The target is a DUF1266 domain-containing protein from Bdellovibrio.

Target sequence: MQRILPETDLEKKLMSLGAPFIEENQVLDELFQVVGSDLVDGAELAPETREQILDEIGEYFFRLDMNYGPEIKLDCLGILEEFWGVSDRESCQKTLENIRTQGHRTKFNVLRSALPSDGSIDAVSMEKFRQIFRFDLEEDQELQMSDADYSKLALWVQRTNKYLKEPGILAWDASRYIHLVRLSFVAGHLSDIQAWSEILKLAPIVEGRFDNWMDFSQSFLIGRTFWSGADDPRVKAICEKLLGHPASPWQFISWS

Starting minibinder: MKILDVKRIFQLVRFNNIKGIDDVDDIADFVIEKLEKASGEDLSSDEIRERIKELIKRPMYRL

Computed backbone of the complex, before any changes:
Amino acid sequence: MQRILPETDLEKKLMSLGAPFIEENQVLDELFQVVGSDLVDGAELAPETREQILDEIGEYFFRLDMNYGPEIKLDCLGILEEFWGVSDRESCQKTLENIRTQGHRTKFNVLRSALPSDGSIDAVSMEKFRQIFRFDLEEDQELQMSDADYSKLALWVQRTNKYLKEPGILAWDASRYIHLVRLSFVAGHLSDIQAWSEILKLAPIVEGRFDNWMDFSQSFLIGRTFWSGADDPRVKAICEKLLGHPASPWQFISWS
Amino acid sequence: MKILDVKRIFQLVRFNNIKGIDDVDDIADFVIEKLEKASGEDLSSDEIRERIKELIKRPMYRL
């Protein structure tokens, strides 16, 4: 029999990191129809009631299978191959390892460190920033950015310092790691035992790195914008809902 | 050939987004042009264009 649900507080916390990908299906309002009568504004919950609500949150937010039936397996196989380069267990495990050790955060951190901390940008810093940005063939001779384009990007990176703590965009890598494990489980590339093993490998990477879900959310949103090149109001709204909704897993799982 | 280089498509979309270009049809035209130049294949079919436009809309890696 497969184990689809987390068994420990650590596993529940790790699954909470992927909540934005689950709420994309707009599940919080459905969950609230189930548990809302027990959620009184500002009221302290009895321990038994809190545990029952957390169990129900888990049915929506912490399942390996994401409540997908077998009809979705082919779609997950396609998503994994097209968007992630994952076509089997070996490529799955290599991609998961890359996210744990590098992710998108490594390049972001090098770009961030190329700029002065005082908010100024001089010609030397801008040239260093431009060279780092181009390094992985992100631009070729037909994809040339203007000096004004680079200035806008560099200023954007500096402005993120106002919102990002020491982990930078780690939350983006952590959240998408959890989602990749779930997709890979549904697709059949990972067994339940393998999926929980891969989820647990994220623990030492995220342990103690955030003080609260607001910091996590900023790290996630900025990381996604770095990956895509543009803010997405839909994803921002998802994070705002997870931060404020009374049935959100982020109300029940603490960073401590 | 119907197989699209999704990583390259994301790079091309990101390039446009960083420049402030967000019109889906304009980005799709740009992507098709660059992929045709690189592969030498005709990628002008409505099927391929709609697939590229789906990729431009930026799914969060789920259904």

All structures and outcomes described here are computed, and none has been measured in an experiment.

## Candidate 1: F10W+I18V

With F10W+I18V, predicted affinity falls sharply. In the parent's first helix, Phe10 rests against target Phe83, while Ile18 meets target Phe133 and Met145. The candidate cannot be placed reliably on the target, so we cannot tell whether the bigger ring or the shorter aliphatic side chain is responsible. The starting design remains the parent.

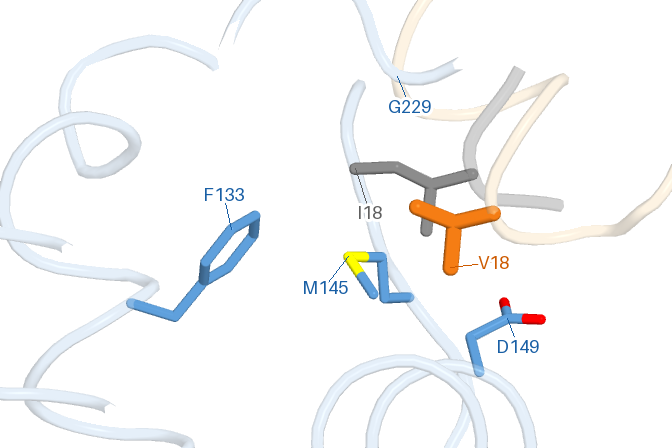
I18V, with the old side chain in gray, the new one in orange, and target Phe133, Met145, Asp149 and Gly229 in blue. These views use one predicted model apiece and draw its polar contacts as dashes; the text counts only contacts that most of the models share.

## Candidate 2: R62G+L63F

R62G+L63F is predicted to strengthen binding. In the parent's tail, Arg62 lies against target Glu24 and Leu63 against target Ile79. Now the binder shifts, and Phe63 settles among target Phe83, Trp84 and Trp227, its backbone hydrogen-bonding to target His104 and Trp227. The backbone of Gly62 bonds to target Arg176.

Glycine's flexibility plausibly lets the terminal ring reach this aromatic cluster, though the two effects cannot be separated. The gain comes even though binder Phe10 leaves target Phe83 and binder Arg58 stops leaning on target Ser228. This candidate becomes the parent.

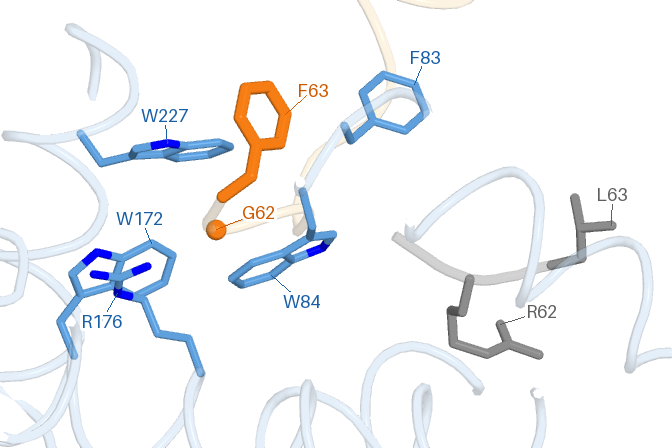
R62G+L63F near target Phe83, Trp84, Arg176 and Trp227, with the old binder laid onto the new pose.

## Candidate 3: F15L+G62K

The modelled interaction gets weaker with F15L+G62K. Binder Phe15 spans target Leu143, Gln144 and Met145, whereas leucine keeps only Met145 and picks up target Gln141. Binder Lys62 reaches target Ile79 but lacks glycine's backbone bond to target Arg176. The pose moves too, breaking the salt bridge from binder Arg14 to target Asp136, and new contacts elsewhere apparently fail to compensate. Neither mutation is kept.

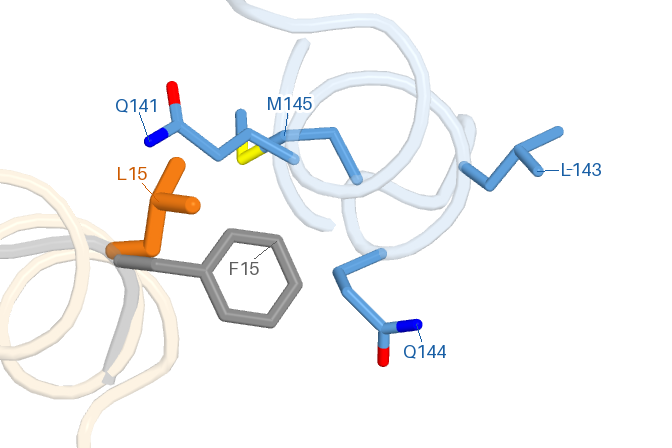
F15L beside target Gln141, Leu143, Gln144 and Met145.

## Candidate 4: F10L+M60R

The F10L+M60R candidate is expected to be a much weaker binder. The parent's Phe10 sits against target Trp227 and Ser228, but leucine finds no lasting partner. Binder Met60 covers a largely nonpolar patch of target Pro20, Phe21, Glu24, Phe220 and Val235, while arginine merely grazes target Arg224. A charged group probably suits that patch poorly, although either loss could matter. The parent stays.

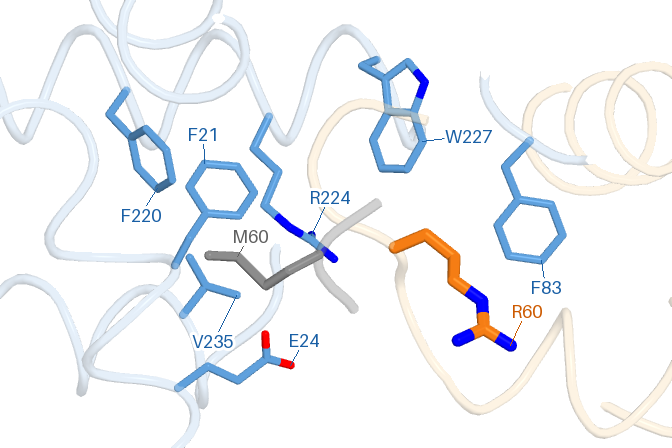
M60R with target Phe21, Glu24, Phe220, Arg224 and Val235.

## Candidate 5: F10W+I18T

F10W+I18T is predicted to weaken binding greatly. Binder Trp10 keeps the contacts with target Trp227 and Ser228. Binder Thr18, smaller and more polar than isoleucine, holds target Met145 but loses target Phe133, and the bridge from binder Arg14 to target Asp136 also goes. Poorer hydrophobic packing at position 18 is a reasonable explanation, but F10W is shared with candidate 1 and cannot be cleared. Both mutations are dropped.

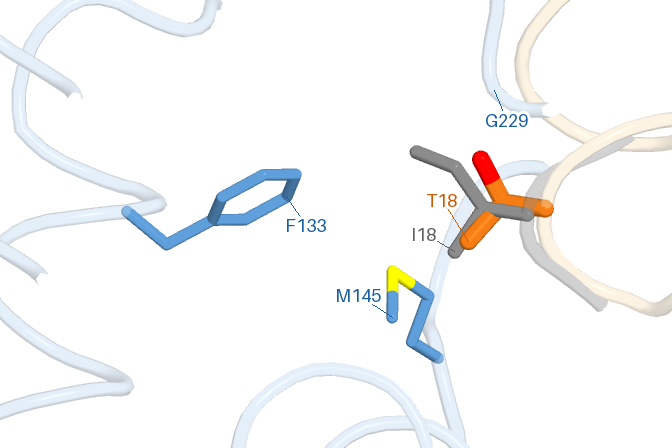
I18T near target Phe133, Met145 and Gly229.

## Candidate 6: I3K+K57E

Predicted affinity rises with I3K+K57E. Binder position 3 has no stable contact before or after, and position 57 bonds to target Arg234 through its backbone either way, so the contacts do not explain the gain. Replacing a positive charge with a negative one near that arginine may help electrostatically. Both mutations pass into the new parent.

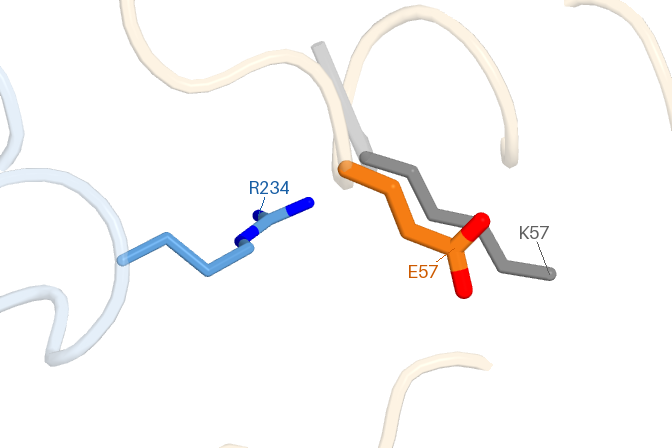
K57E next to target Arg234.

## Candidate 7: R14N+N17L

With R14N+N17L, the modelled interaction gets far weaker. The parent's Arg14 pairs with target Asp136 and hydrogen-bonds to the backbone of target Phe226 and Trp227, while its Asn17 bonds to the backbone of target Ser228. No trustworthy pose emerges for the candidate. Presumably asparagine is too short to stand in for arginine, and leucine's side chain cannot hydrogen-bond at all. The parent is retained.

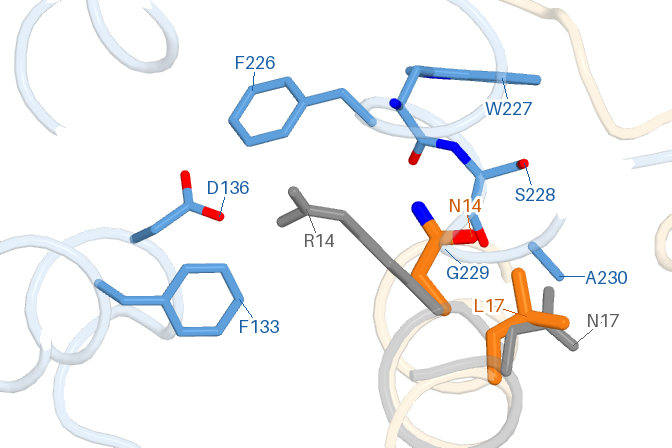
R14N+N17L laid onto the earlier design's pose, with target Asp136, Phe226, Trp227 and Ser228.

## Candidate 8: F15T+R51Y

F15T+R51Y leaves predicted affinity about the same. Binder Thr15 still touches target Leu143 and Met145, though no longer Gln144. Binder Tyr51 replaces arginine's salt bridge to target Glu82 with a hydrogen bond and adds contact with target Phe83. Both positions may be tolerant, or a gain at one may cancel a loss at the other. The parent does not change.

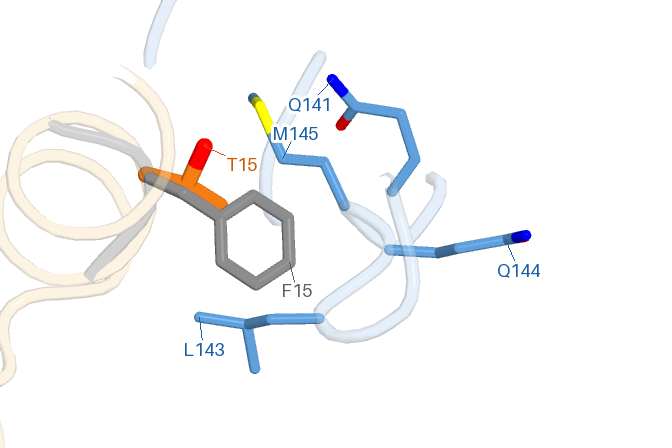
F15T alongside target Gln141, Leu143, Gln144 and Met145.

## Candidate 9: K7Q+R14M

For K7Q+R14M, predicted affinity falls steeply. Binder Gln7 gains a hydrogen bond to the backbone of target Phe83, a residue that lysine only brushes. Binder Met14, however, just skims its neighbours, without arginine's bridge to target Asp136 or its bonds to target Phe226 and Trp227. Losing that polar network is the likelier cause, and the pair is set aside.

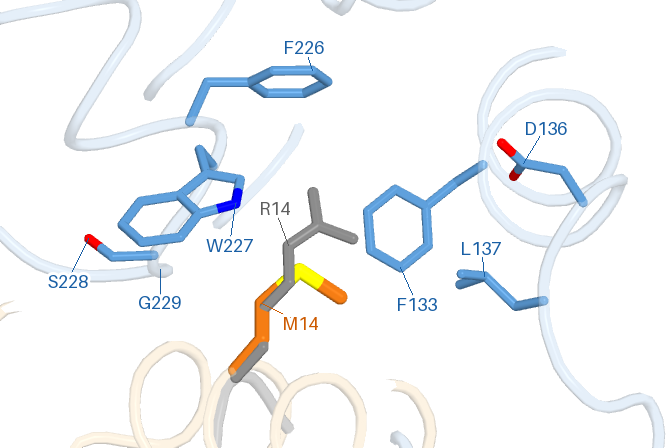
R14M among target Phe133, Asp136, Phe226, Trp227 and Ser228.

## Candidate 10: L4M+K37E

L4M+K37E is expected to give a weaker binder. Neither leucine nor methionine at binder position 4 engages the target consistently. Binder Lys37 forms a salt bridge with target Glu142, so glutamate puts two negative charges close together, and binder Lys34 loses its own bridge to that residue. Repulsion is the natural reading. Neither mutation goes forward.

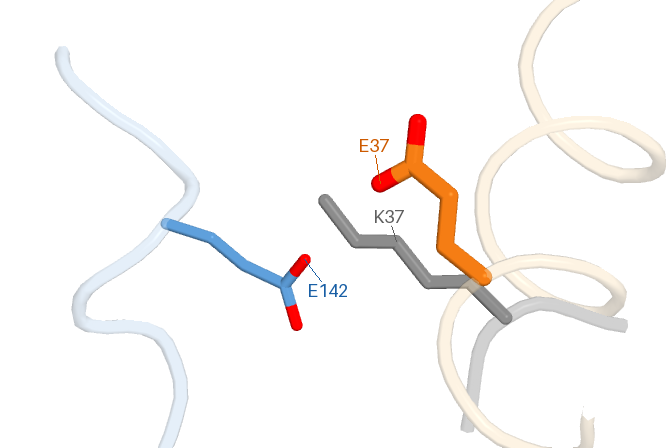
K37E and target Glu142.

## Candidate 11: K34Q+G62K

K34Q+G62K is predicted to weaken binding. Neutral Gln34 on the binder cannot maintain the salt bridge to target Glu142. Binder Lys62 leans on target Phe83, and the tail loses its backbone bonds to target Arg176 and His104. The Arg176 bond also disappears in candidate 3, which suggests that the tail's fit depends on glycine, although G62K is never tested alone. The parent stands.

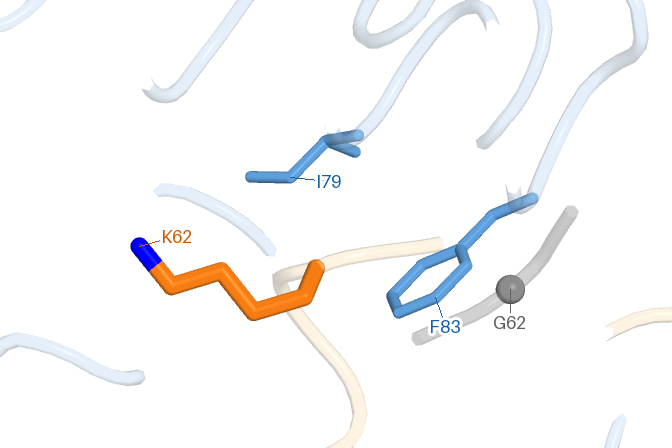
G62K near target Ile79 and Phe83, with the old binder laid onto the new pose.

## Candidate 12: I9V+L55I

The modelled interaction gets stronger with I9V+L55I. Binder position 9 has no persistent target contact in either form, and Ile55 in the third helix rests on target Phe83 as leucine does. The contacts offer no explanation, though a subtle change in how the binder's helices pack is possible. This candidate takes over as the parent.

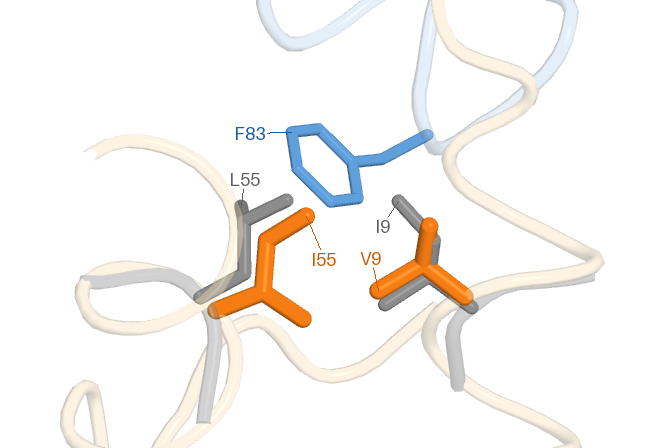
I9V+L55I with target Phe83.

## Candidate 13: R14M+N17R

Predicted affinity falls with R14M+N17R. Binder Arg17 preserves asparagine's bond to the backbone of target Ser228 and its contacts with target Gly229 and Ala230. Binder Met14 lies against target Phe135 and Gly229 but cannot donate arginine's hydrogen bonds to target Phe226 and Trp227. As in candidate 9, those bonds look like the important loss. The parent is kept.

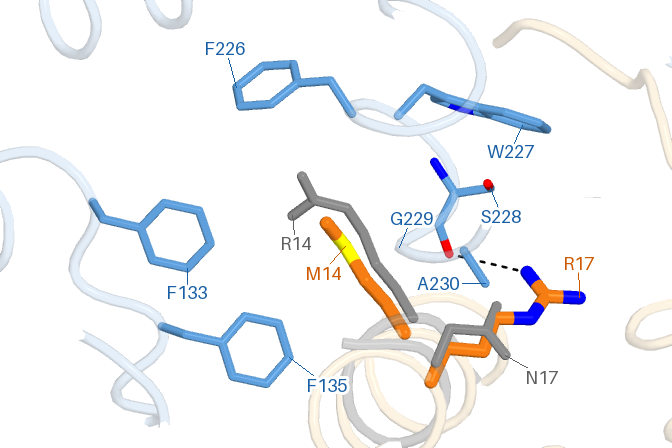
R14M+N17R beside target Phe135, Phe226, Trp227, Ser228 and Gly229.

## Candidate 14: K7V+M60V

The K7V+M60V candidate is expected to be a far weaker binder. The parent's Lys7 hardly meets the target, whereas its Met60 nestles against target Phe21, Glu24, Phe220 and Val235. The candidate's placement is too uncertain to read contacts from. Short, branched valine may fail to fill the methionine site, which would agree with candidate 4, but K7V could contribute. Both mutations are discarded.

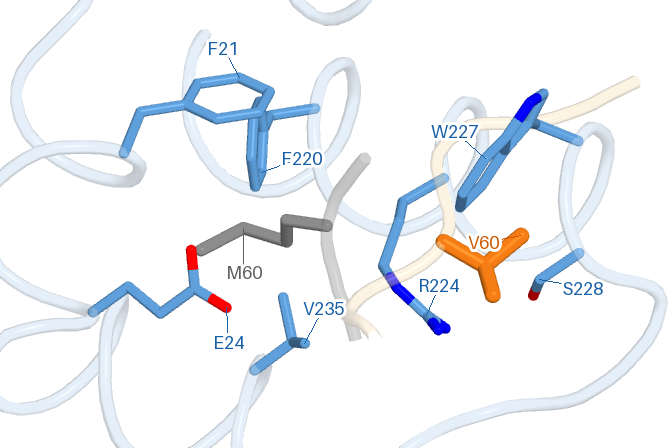
M60V laid onto the earlier design's pose, with target Phe21, Glu24, Phe220 and Val235.

## Candidate 15: P59N+F63E

With P59N+F63E, the modelled interaction gets weaker. Binder Asn59 keeps the backbone bond to target Arg224 and adds a hydrogen bond to target Asp232, but gives up proline's packing against target Glu24, Arg234 and Val235. Binder Glu63 touches target Trp84 and makes a backbone bond with target Phe83, yet loses target Trp227 and His104. A charged side chain is probably a poor substitute for a ring among these aromatics. The parent is unchanged.

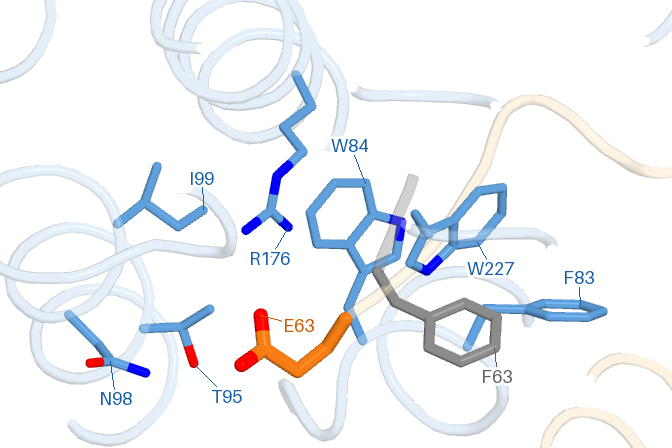
F63E with target Phe83, Trp84, Arg176 and Trp227.

## What the predictions favor

The best design is candidate 12, which carries I3K+I9V+L55I+K57E+R62G+L63F. It is expected to be a much stronger binder than the start, and its interface is modelled with confidence.

Its sequence: MKKLDVKRVFQLVRFNNIKGIDDVDDIADFVIEKLEKASGEDLSSDEIRERIKEIIERPMYGF

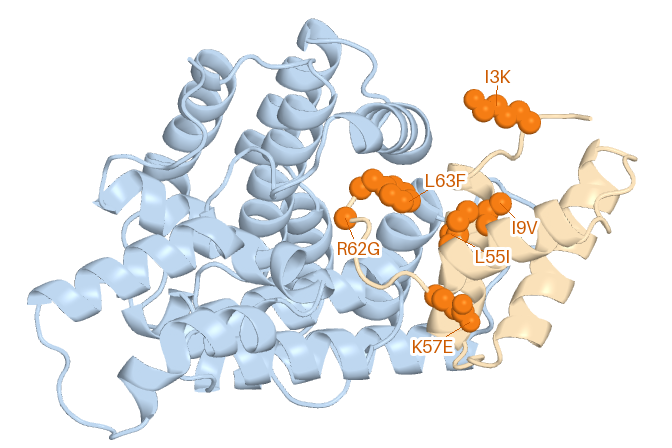
The whole final complex, with the target in pale blue, the binder in pale orange and side chains that differ from the start as orange spheres.

The predictions favor a binder that holds this target through its first helix and its tail, although paired mutations make each residue's role an inference. In the helix, they favor Arg14 as a long hydrogen-bond donor to the backbone of target Phe226 and Trp227, with a donor such as Asn17 for target Ser228. Binder Phe10 and Ile18 supply hydrophobic packing, the first against target Trp227 and the second against target Phe133 and Met145. Binder position 15 may be more forgiving.

In the tail, the preference is for Pro59, a long nonpolar Met60 against target Phe21, Phe220 and Val235, a flexible Gly62, and an aromatic Phe63 among target Phe83, Trp84 and Trp227. Elsewhere, the models favor positive charge at binder positions 34 and 37, near target Glu142, and possibly negative charge near target Arg234.

They argue against removing the binder's Arg14, shrinking Ile18, shortening Met60, putting charged side chains at positions 60, 62 or 63, or placing an acid opposite target Glu142.